Side-chain substitutions in a minibinder against Thoeris ThsB

The target is the bacterial Thoeris protein ThsB, which contains a TIR-like domain.

Target sequence: MATVRRKCFISYHHADQDAVNRFIRDFDHEADCFIARGLGEEMSPDIIQSTDTSYVMRRIRERFLKDSTVTIVLLGACTWARRYVDWEIQASLRQGEYTVPNGLLGIKLPSYAGKFPNRFNLNLRSEGEDDCYARHREYPETTSSLVQSIENAYQRRNTHRHLITNPRDRMSYNRQC

Starting binder: NLDDFTEEEREVLRQLEEQGIIDIEDDAEALRLFKIFMDAVAEDPDGAQLSQEDLVDIFERILQQYRLGKVIRERRRQ

Co-folded model of the target and the binder:
């Protein structure tokens, strides 16, 4: 079976920026495990000039979440406490007649301290089911492990979407970490 | 240079630095992006409704995605 690189949206806490950069260099640049989605200078014109939080989130969703099929949450010490991580997971799990949710994969960074974002947790256990929608892994030691984890999360958007738990309420405030 | 910012803009910058989002002394590019953002806020009729916390959160998000995009683009050049 030919391996296809999946387009992945990366959700993370700014405090983990150095570890995230390492992850991208190791697994996107060196190993071609996935196609990371993000903006450098291309993001600045239309998003930097927006003053509407709802507009900013919608533009990120339309430009990068919609173009991706898997959302990778890179889990550091305080990722669980950031409201925009909750909002990005919520947007990733949106589904409807014409909307297929993103696969949801958590990857623990070296700084991970034992807590998942609450919305991620809601998708690690489905009542009455042996399985769940989200997947999580330790920091990958091999490229094949990461590729398999991404592909598993990708396939679950089609096979396990009935297990998604995605309440309309979202974090209004960052939590103290 | 902080003299280029209003008092309100400097307070947002202090909050960004306190939260570890920028380093005022070492990140000239982040300051440049912040100035562009705050100029847009000043010109938007709805910008005056944004709290300092709103401005911090919006800019954090923008800067985070900008930094991620730079790392991704780094590969395409090298």
């Amino acid at each position: 079976m030919a391996t296809v690189r999946r387009k992945c949206f990366i959700s993370y806490h700014h405090a983990d920026q150095d570890a995230v950069n390492r992850f991208i260099r190791d697994f996107d640049h060196e190993a071609d495990c996935f196609i990371a989605r993000g903006l450098g200078e291309e993001m600045s014109p239309d998003i930097i000039q927006s003053t509407d939080t709802s507009y900013v989130m919608r533009r990120i969703r339309e430009r990068f979440l919609k173009d991706s099929t898997v959302t990778i949450v890179l889990l550091g010490a305080c990722t669980w406490a950031r409201r925009y991580v909750d909002w990005e997971i919520q947007a990733s799990l949106r589904q409807g007649e014409y909307t297929v949710p993103n696969g949801l994969l958590g990857i623990k960074l070296p700084s991970y301290a034992g807590k998942f974002p609450n919305r991620f947790n809601l998708n690690l256990r489905s009542e009455g089911e042996d399985d769940c929608y989200a997947r999580h892994r330790e920091y990958p030691e091999t490229t094949s492990s990461l590729v398999q984890s991404i592909e598993n999360a990708y396939q679950r958007r089609n096979t396990h979407r009935h297990l998604i738990t995605n309440p309309r309420d979202r974090m209004s405030y960052n939590r103290q970490c | 240079n902080l003299d280029d910012f209003t008092e309100e803009e400097r307070e947002v910058l202090r909050q960004l630095e306190e939260q570890g989002i920028i380093d005022i002394e070492d990140d000239a590019e982040a300051l440049r992006l912040f100035k562009i953002f705050m100029d847009a806020v000043a010109e938007d009729p709805d910008g005056a409704q944004l709290s300092q916390e709103d401005l911090v959160d919006i800019f954090e998000r923008i800067l985070q995605q900008y930094r991620l995009g730079k790392v991704i683009r780094e590969r395409r050049r090298q």

Every structure and binding effect described here is computed rather than measured.

1. What does Ile21→His + Gln64→Phe do to the starting binder? Its loop residue Ile21 rests on target His14, while Gln64, in helix 3, packs and hydrogen-bonds with target Tyr12.

Prediction: The pair is expected to hurt greatly, and the starting design remains the baseline. No reliable binding pose emerges. Phenylalanine may be too bulky and cannot make side-chain hydrogen bonds, but either substitution could be responsible.

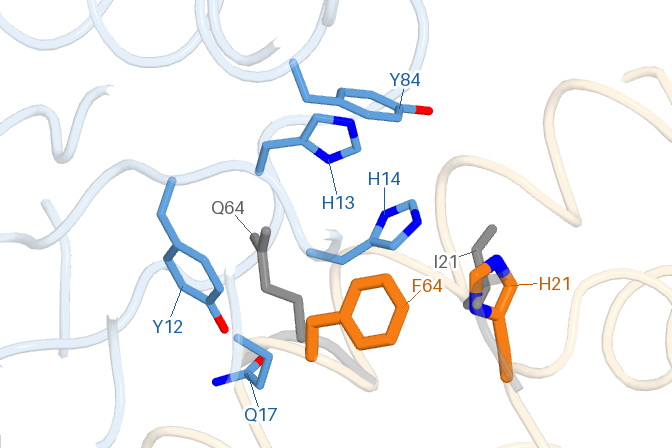
Gln64→Phe and Ile21→His near target Tyr12 and His14, with old side chains gray, new ones orange and target residues blue. Dashes in these pictures mark polar contacts in a single prediction; the description keeps to bonds found in a majority of the models.

2. How does Ile62→Val + Tyr66→Ile fare? In helix 3, Ile62 contacts target Ile48, and Tyr66 grazes target Gly40 and Met43.

Prediction: The candidate roughly matches the baseline in silico and is set aside. Val62 still reaches target Ile48 and Ile66 meets target Ser44, suggesting that smaller hydrophobic side chains are tolerated here.

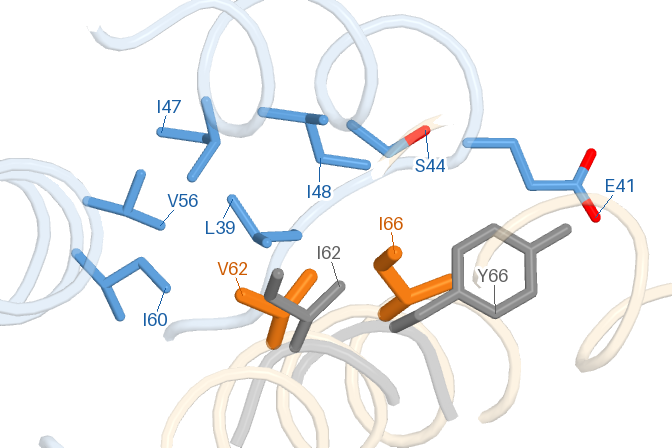
Ile62→Val and Tyr66→Ile near target Ser44 and Ile48.

3. What about Asp44→Glu + Arg61→Ala? Loop residue Asp44 hydrogen-bonds to target Thr51. Arg61, in helix 3, lies against target Ile60 and Tyr84 and forms a salt bridge with target Glu88.

Prediction: This candidate outperforms in silico and becomes the baseline. Glu44 keeps only packing with target Thr51, and Ala61 only with target Tyr84. However, binder Gln65 gains hydrogen bonds to the target backbone at Ile10 and Leu39, and binder Arg73 gains one at Leu39. Removing the long arginine may let the helix settle better, though the two substitutions are not tested separately.

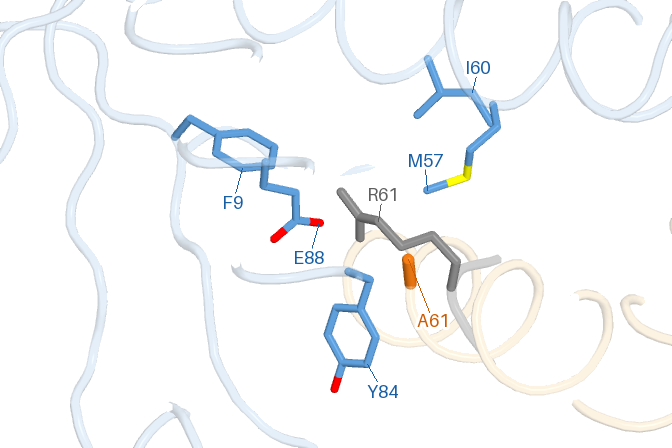
Arg61→Ala near target Ile60, Tyr84 and Glu88.

4. What follows from Asp54→Tyr + Arg73→Lys? Both helix 3 residues form salt bridges, Asp54 with target Arg83 and Arg73 with target Glu41.

Prediction: Little change is expected, and the baseline stands. Lys73 preserves its salt bridge and hydrogen-bonds to the target backbone at Gly40 instead of Leu39. Tyr54 trades its charge pair for packing on target Thr53, so that pair appears replaceable.

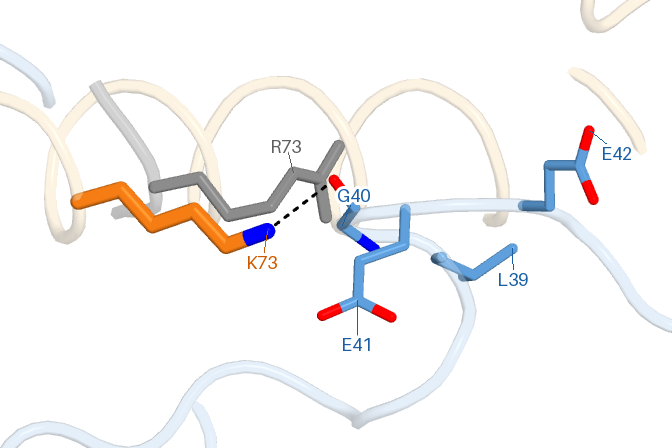
Arg73→Lys near target Leu39, Gly40 and Glu41.

5. How does Glu60→Arg + Leu68→Pro compare? In helix 3, Glu60 hydrogen-bonds to target His14 and Tyr84 and pairs with target Arg82. Leu68 nestles against target Ile10, Tyr12 and Ile24.

Prediction: It underperforms severely in silico and is dropped. No convincing complex forms. Arginine probably repels target Arg82, and proline can disrupt a helix, so either could suffice.

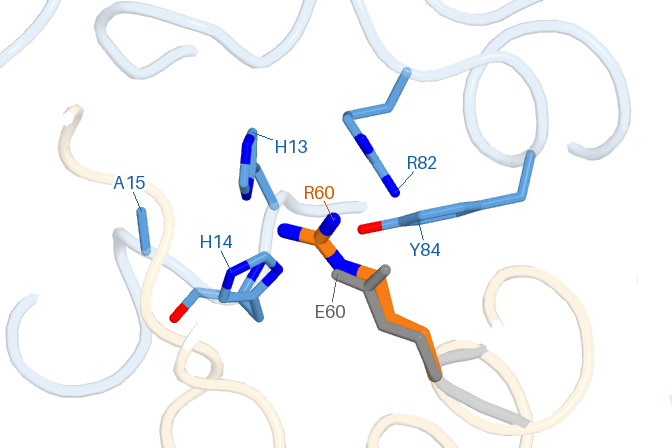
Glu60→Arg laid onto the baseline's pose, near target His14, Arg82 and Tyr84.

6. What does Glu60→Tyr do alone? It replaces the same carboxylate linking target His14, Arg82 and Tyr84.

Prediction: This substitution is expected to hurt greatly and is not kept. Again the binder has no dependable pose. Both replacements tried here add bulk and remove negative charge, suggesting that this polar site favors glutamate's size and charge.

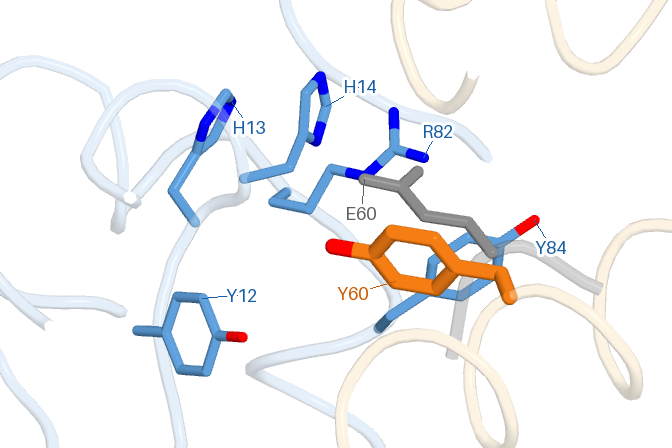
Glu60→Tyr near target His14, Arg82 and Tyr84.

7. What happens with Glu44→Ser + Tyr66→Trp? In the current baseline, Glu44 touches target Thr51 and Tyr66 rests on target Leu39.

Prediction: The pair is expected to help, and both substitutions enter the baseline. Ser44 only skims target Gln49, Ser50 and Thr51, while Trp66 spans target Leu39 and Glu41. The larger ring may cover this target loop better, although the serine could also contribute.

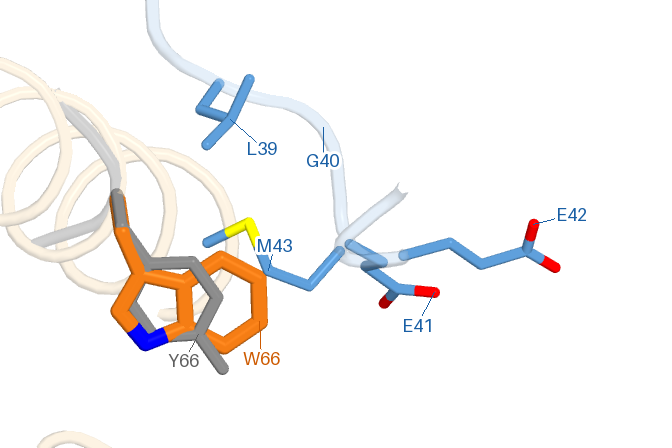
Tyr66→Trp near target Leu39, Gly40 and Glu41.

8. What is the effect of Asp57→Phe + Ile62→Leu? Asp57, in helix 3, forms salt bridges with target Arg82 and Arg83 and a hydrogen bond with target Asn174. Ile62 touches target Ile48.

Prediction: The candidate underperforms in silico and is discarded. Phe57 packs against target Met57, Arg83, Tyr84 and Trp87, and Leu62 against target Met43, Ile47 and Ile60. The added packing apparently cannot repay the lost charge pairs, which also include that of binder Asp54.

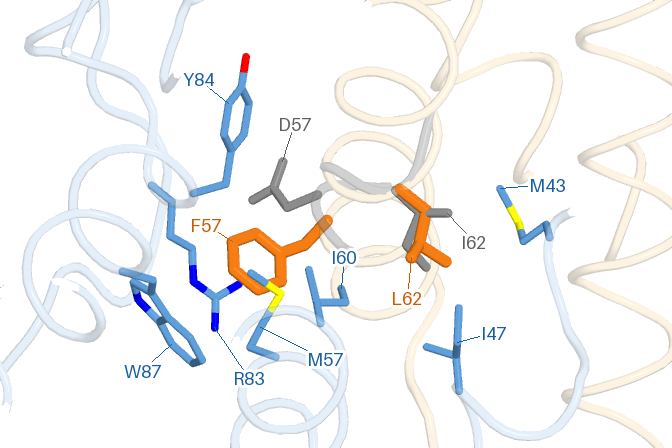
Asp57→Phe and Ile62→Leu near target Met43, Ile47, Arg83 and Trp87.

9. How does Asp54→Glu + Ile58→Met perform? Asp54 pairs with target Arg83, and Ile58, one helical turn away, contacts target Val56.

Prediction: It is expected to hurt substantially, so the baseline stays. Glu54 loses the salt bridge, Met58 touches target Thr53 and Val56, and binder Gln65 loses contact with target Phe9 and its hydrogen bond to target Ile10. Candidate 4 tolerates losing the same bridge, so a shift in how the helix sits seems the likelier cause.

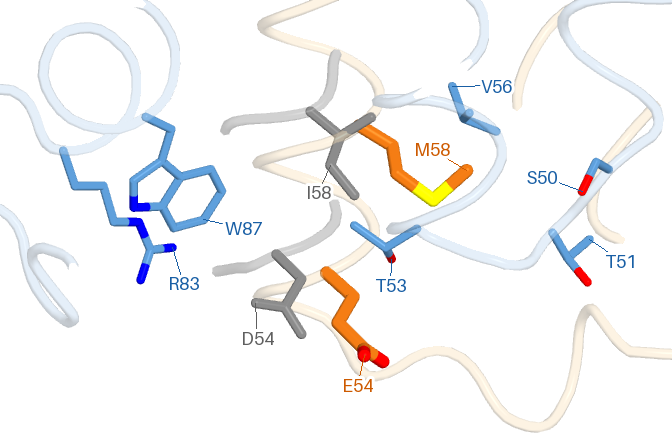
Ile58→Met and Asp54→Glu near target Thr53, Val56 and Arg83.

10. What comes of Ile21→Glu? The loop isoleucine lies against target His14.

Prediction: Glutamate underperforms in silico and is not adopted. It still touches target His14, but that histidine loses its hydrogen bond with the backbone of binder Gln19 and its packing with binder Gln64. A hydrophobic neighbor may support this arrangement better.

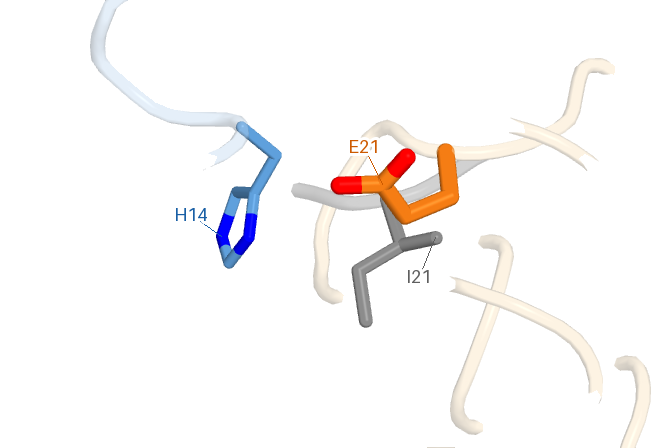
Ile21→Glu beside target His14.

11. What about Glu53→Gln + Gln65→Ser, both in helix 3? The backbone of Glu53 hydrogen-bonds to target Arg83. Gln65 packs against target Phe9 and Phe64 and bonds to the target backbone at Ile10 and Leu39.

Prediction: Underperforming by a wide margin in silico, the pair is dropped. Gln53 hardly reaches the target, and Ser65 merely rests on target Leu39. Serine is probably too short to replace glutamine, though the lost charge at binder position 53 may also matter.

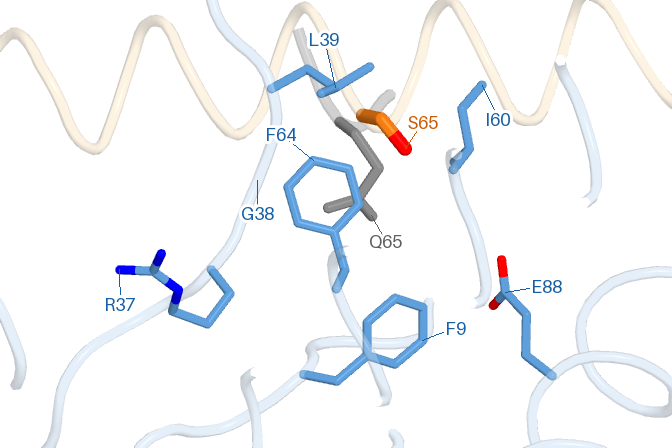
Gln65→Ser near target Phe9, Leu39 and Phe64.

12. How does Phe37→Tyr + Trp66→Tyr fare? Phe37, in helix 2, contacts target Ile48, and Trp66 covers target Leu39 and Glu41.

Prediction: The result is about even in silico, leaving the baseline unchanged. Tyr37 retains target Ile48, and Tyr66 lies on target Gly40 and Glu41. Similar rings seem interchangeable in this combination, which cautions against crediting tryptophan alone for candidate 7.

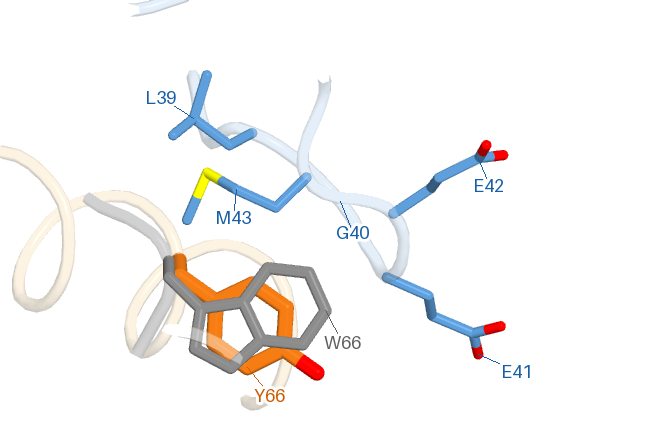
Trp66→Tyr near target Leu39, Gly40 and Glu41.

13. What does Leu33→Glu + Gln65→Lys do? Leu33, in helix 2, touches target Met43, while Gln65 hydrogen-bonds to the target backbone at Ile10 and Leu39.

Prediction: The substitutions are expected to hurt greatly, and neither is kept. Lys65 gains a salt bridge with target Glu88 but loses the bond to target Ile10, as serine does. Glu33 places a charge against the target's hydrophobic Met43. Either cost could outweigh the new bridge.

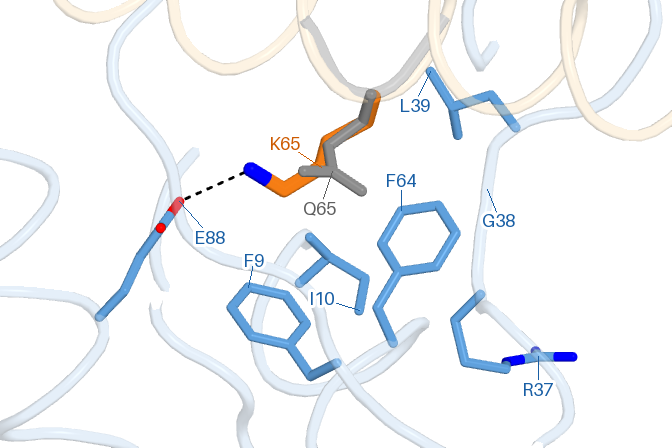
Gln65→Lys near target Phe9, Ile10, Leu39 and Glu88.

14. How does Gln19→Tyr + Asp57→Asn compare? Gln19, in helix 1, bonds through its backbone to target His14, and Asp57 pairs with target Arg82 and Arg83.

Prediction: This candidate underperforms in silico and is set aside. Tyr19 keeps the backbone bond. Asn57 hydrogen-bonds to the backbone of target Tyr84 but forms neither salt bridge. Since asparagine is about the size of aspartate, lost charge is a plausible cause.

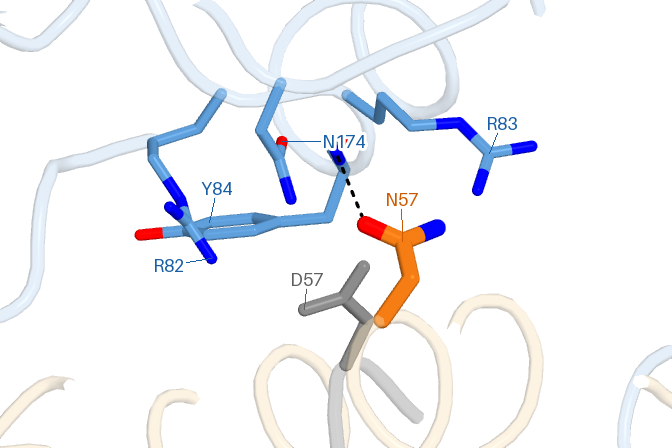
Asp57→Asn near target Arg82, Arg83 and Tyr84.

15. What happens with Asp57→Tyr alone? The aspartate engages target Arg82, Arg83 and Asn174.

Prediction: Tyrosine is expected to hurt severely, and the baseline holds. No trustworthy pose is found. All three candidates that remove this negative charge underperform, pointing to a need for an acid beside the two target arginines.

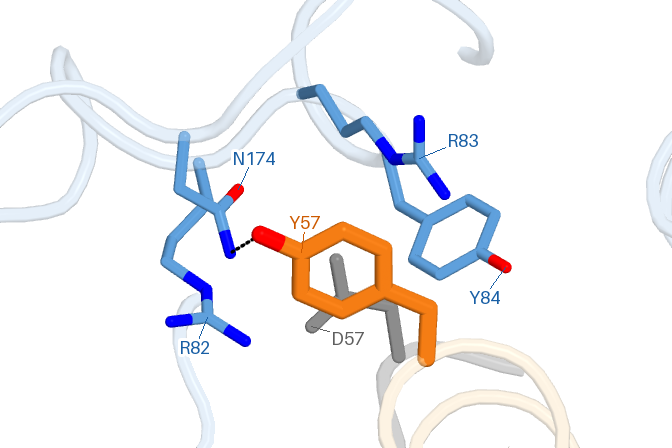
Asp57→Tyr near target Arg82, Arg83 and Asn174.

16. What is the effect of Gln64→Asn? Gln64 sits against target Tyr12, His14 and Tyr84, hydrogen-bonding to Tyr84 and, through its own backbone, to Tyr12.

Prediction: Asparagine outperforms by a wide margin in silico and joins the baseline. Asn64 keeps both hydrogen bonds and adds one to the backbone of target Tyr12, while binder Asp57 gains contact with target Trp87. An amide one methylene shorter probably fits this site with better geometry. Glutamine makes the same added bond in several underperforming candidates, so its presence alone does not explain the gain.

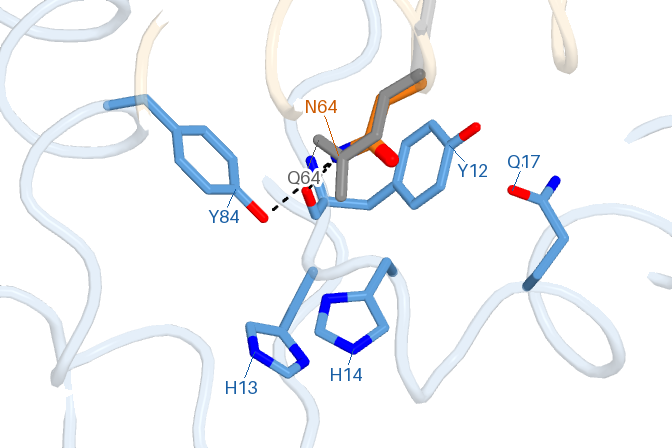
Gln64→Asn near target Tyr12, His14 and Tyr84.

17. What follows from Gln19→Asp + Ala40→Leu? The backbone of Gln19 bonds to target His14, and Ala40, in helix 2, touches target Pro45.

Prediction: The pair is expected to make little difference and is not carried forward. Asp19 retains the backbone bond, and Leu40 reaches target Ile48 as well as Pro45. Extra packing here seems to add little.

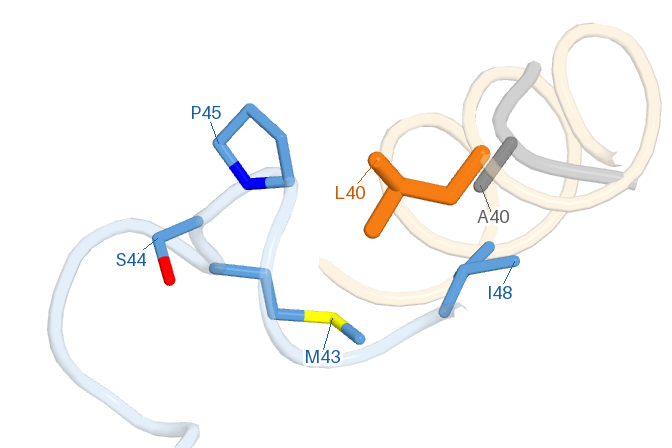
Ala40→Leu near target Pro45 and Ile48.

The best design overall is candidate 16, which far outperforms the starting binder in silico and differs from it by Asp44→Ser + Arg61→Ala + Gln64→Asn + Tyr66→Trp.

Final binder: NLDDFTEEEREVLRQLEEQGIIDIEDDAEALRLFKIFMDAVAESPDGAQLSQEDLVDIFEAILNQWRLGKVIRERRRQ

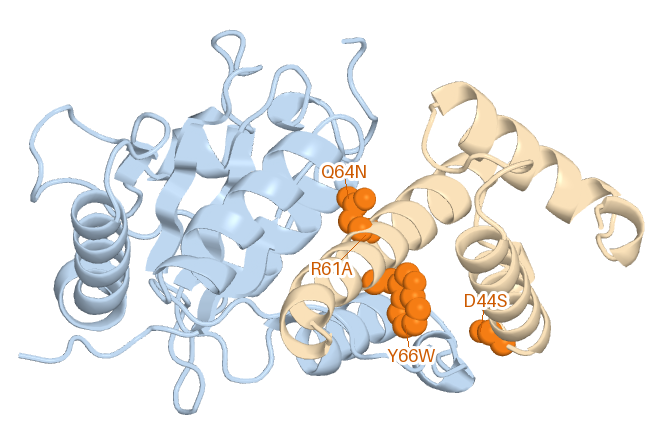
The final complex, with the target pale blue, the binder pale orange and the side chains that differ from the start as orange spheres.

The predictions favor an interface carried by binder helix 3, with acidic Asp57 and Glu60 facing the target patch around Arg82. They favor a short amide at binder position 64 for target Tyr12 and Tyr84, and a longer one at 65 to reach the backbone of target Ile10. Alanine at binder position 61 and an aromatic ring at 66 also appear suitable, though the evidence comes from paired substitutions. Hydrophobic binder Ile21 suits target His14, and binder Leu68 covers target Ile10 and Ile24.

The modelled results argue against removing the binder's acids at 57 and 60, placing an acid at 21 and, less certainly, putting a bulky ring at 64, serine or lysine at 65, or proline within helix 3. Extra packing or a new salt bridge is not expected to help when it costs these well-placed polar contacts.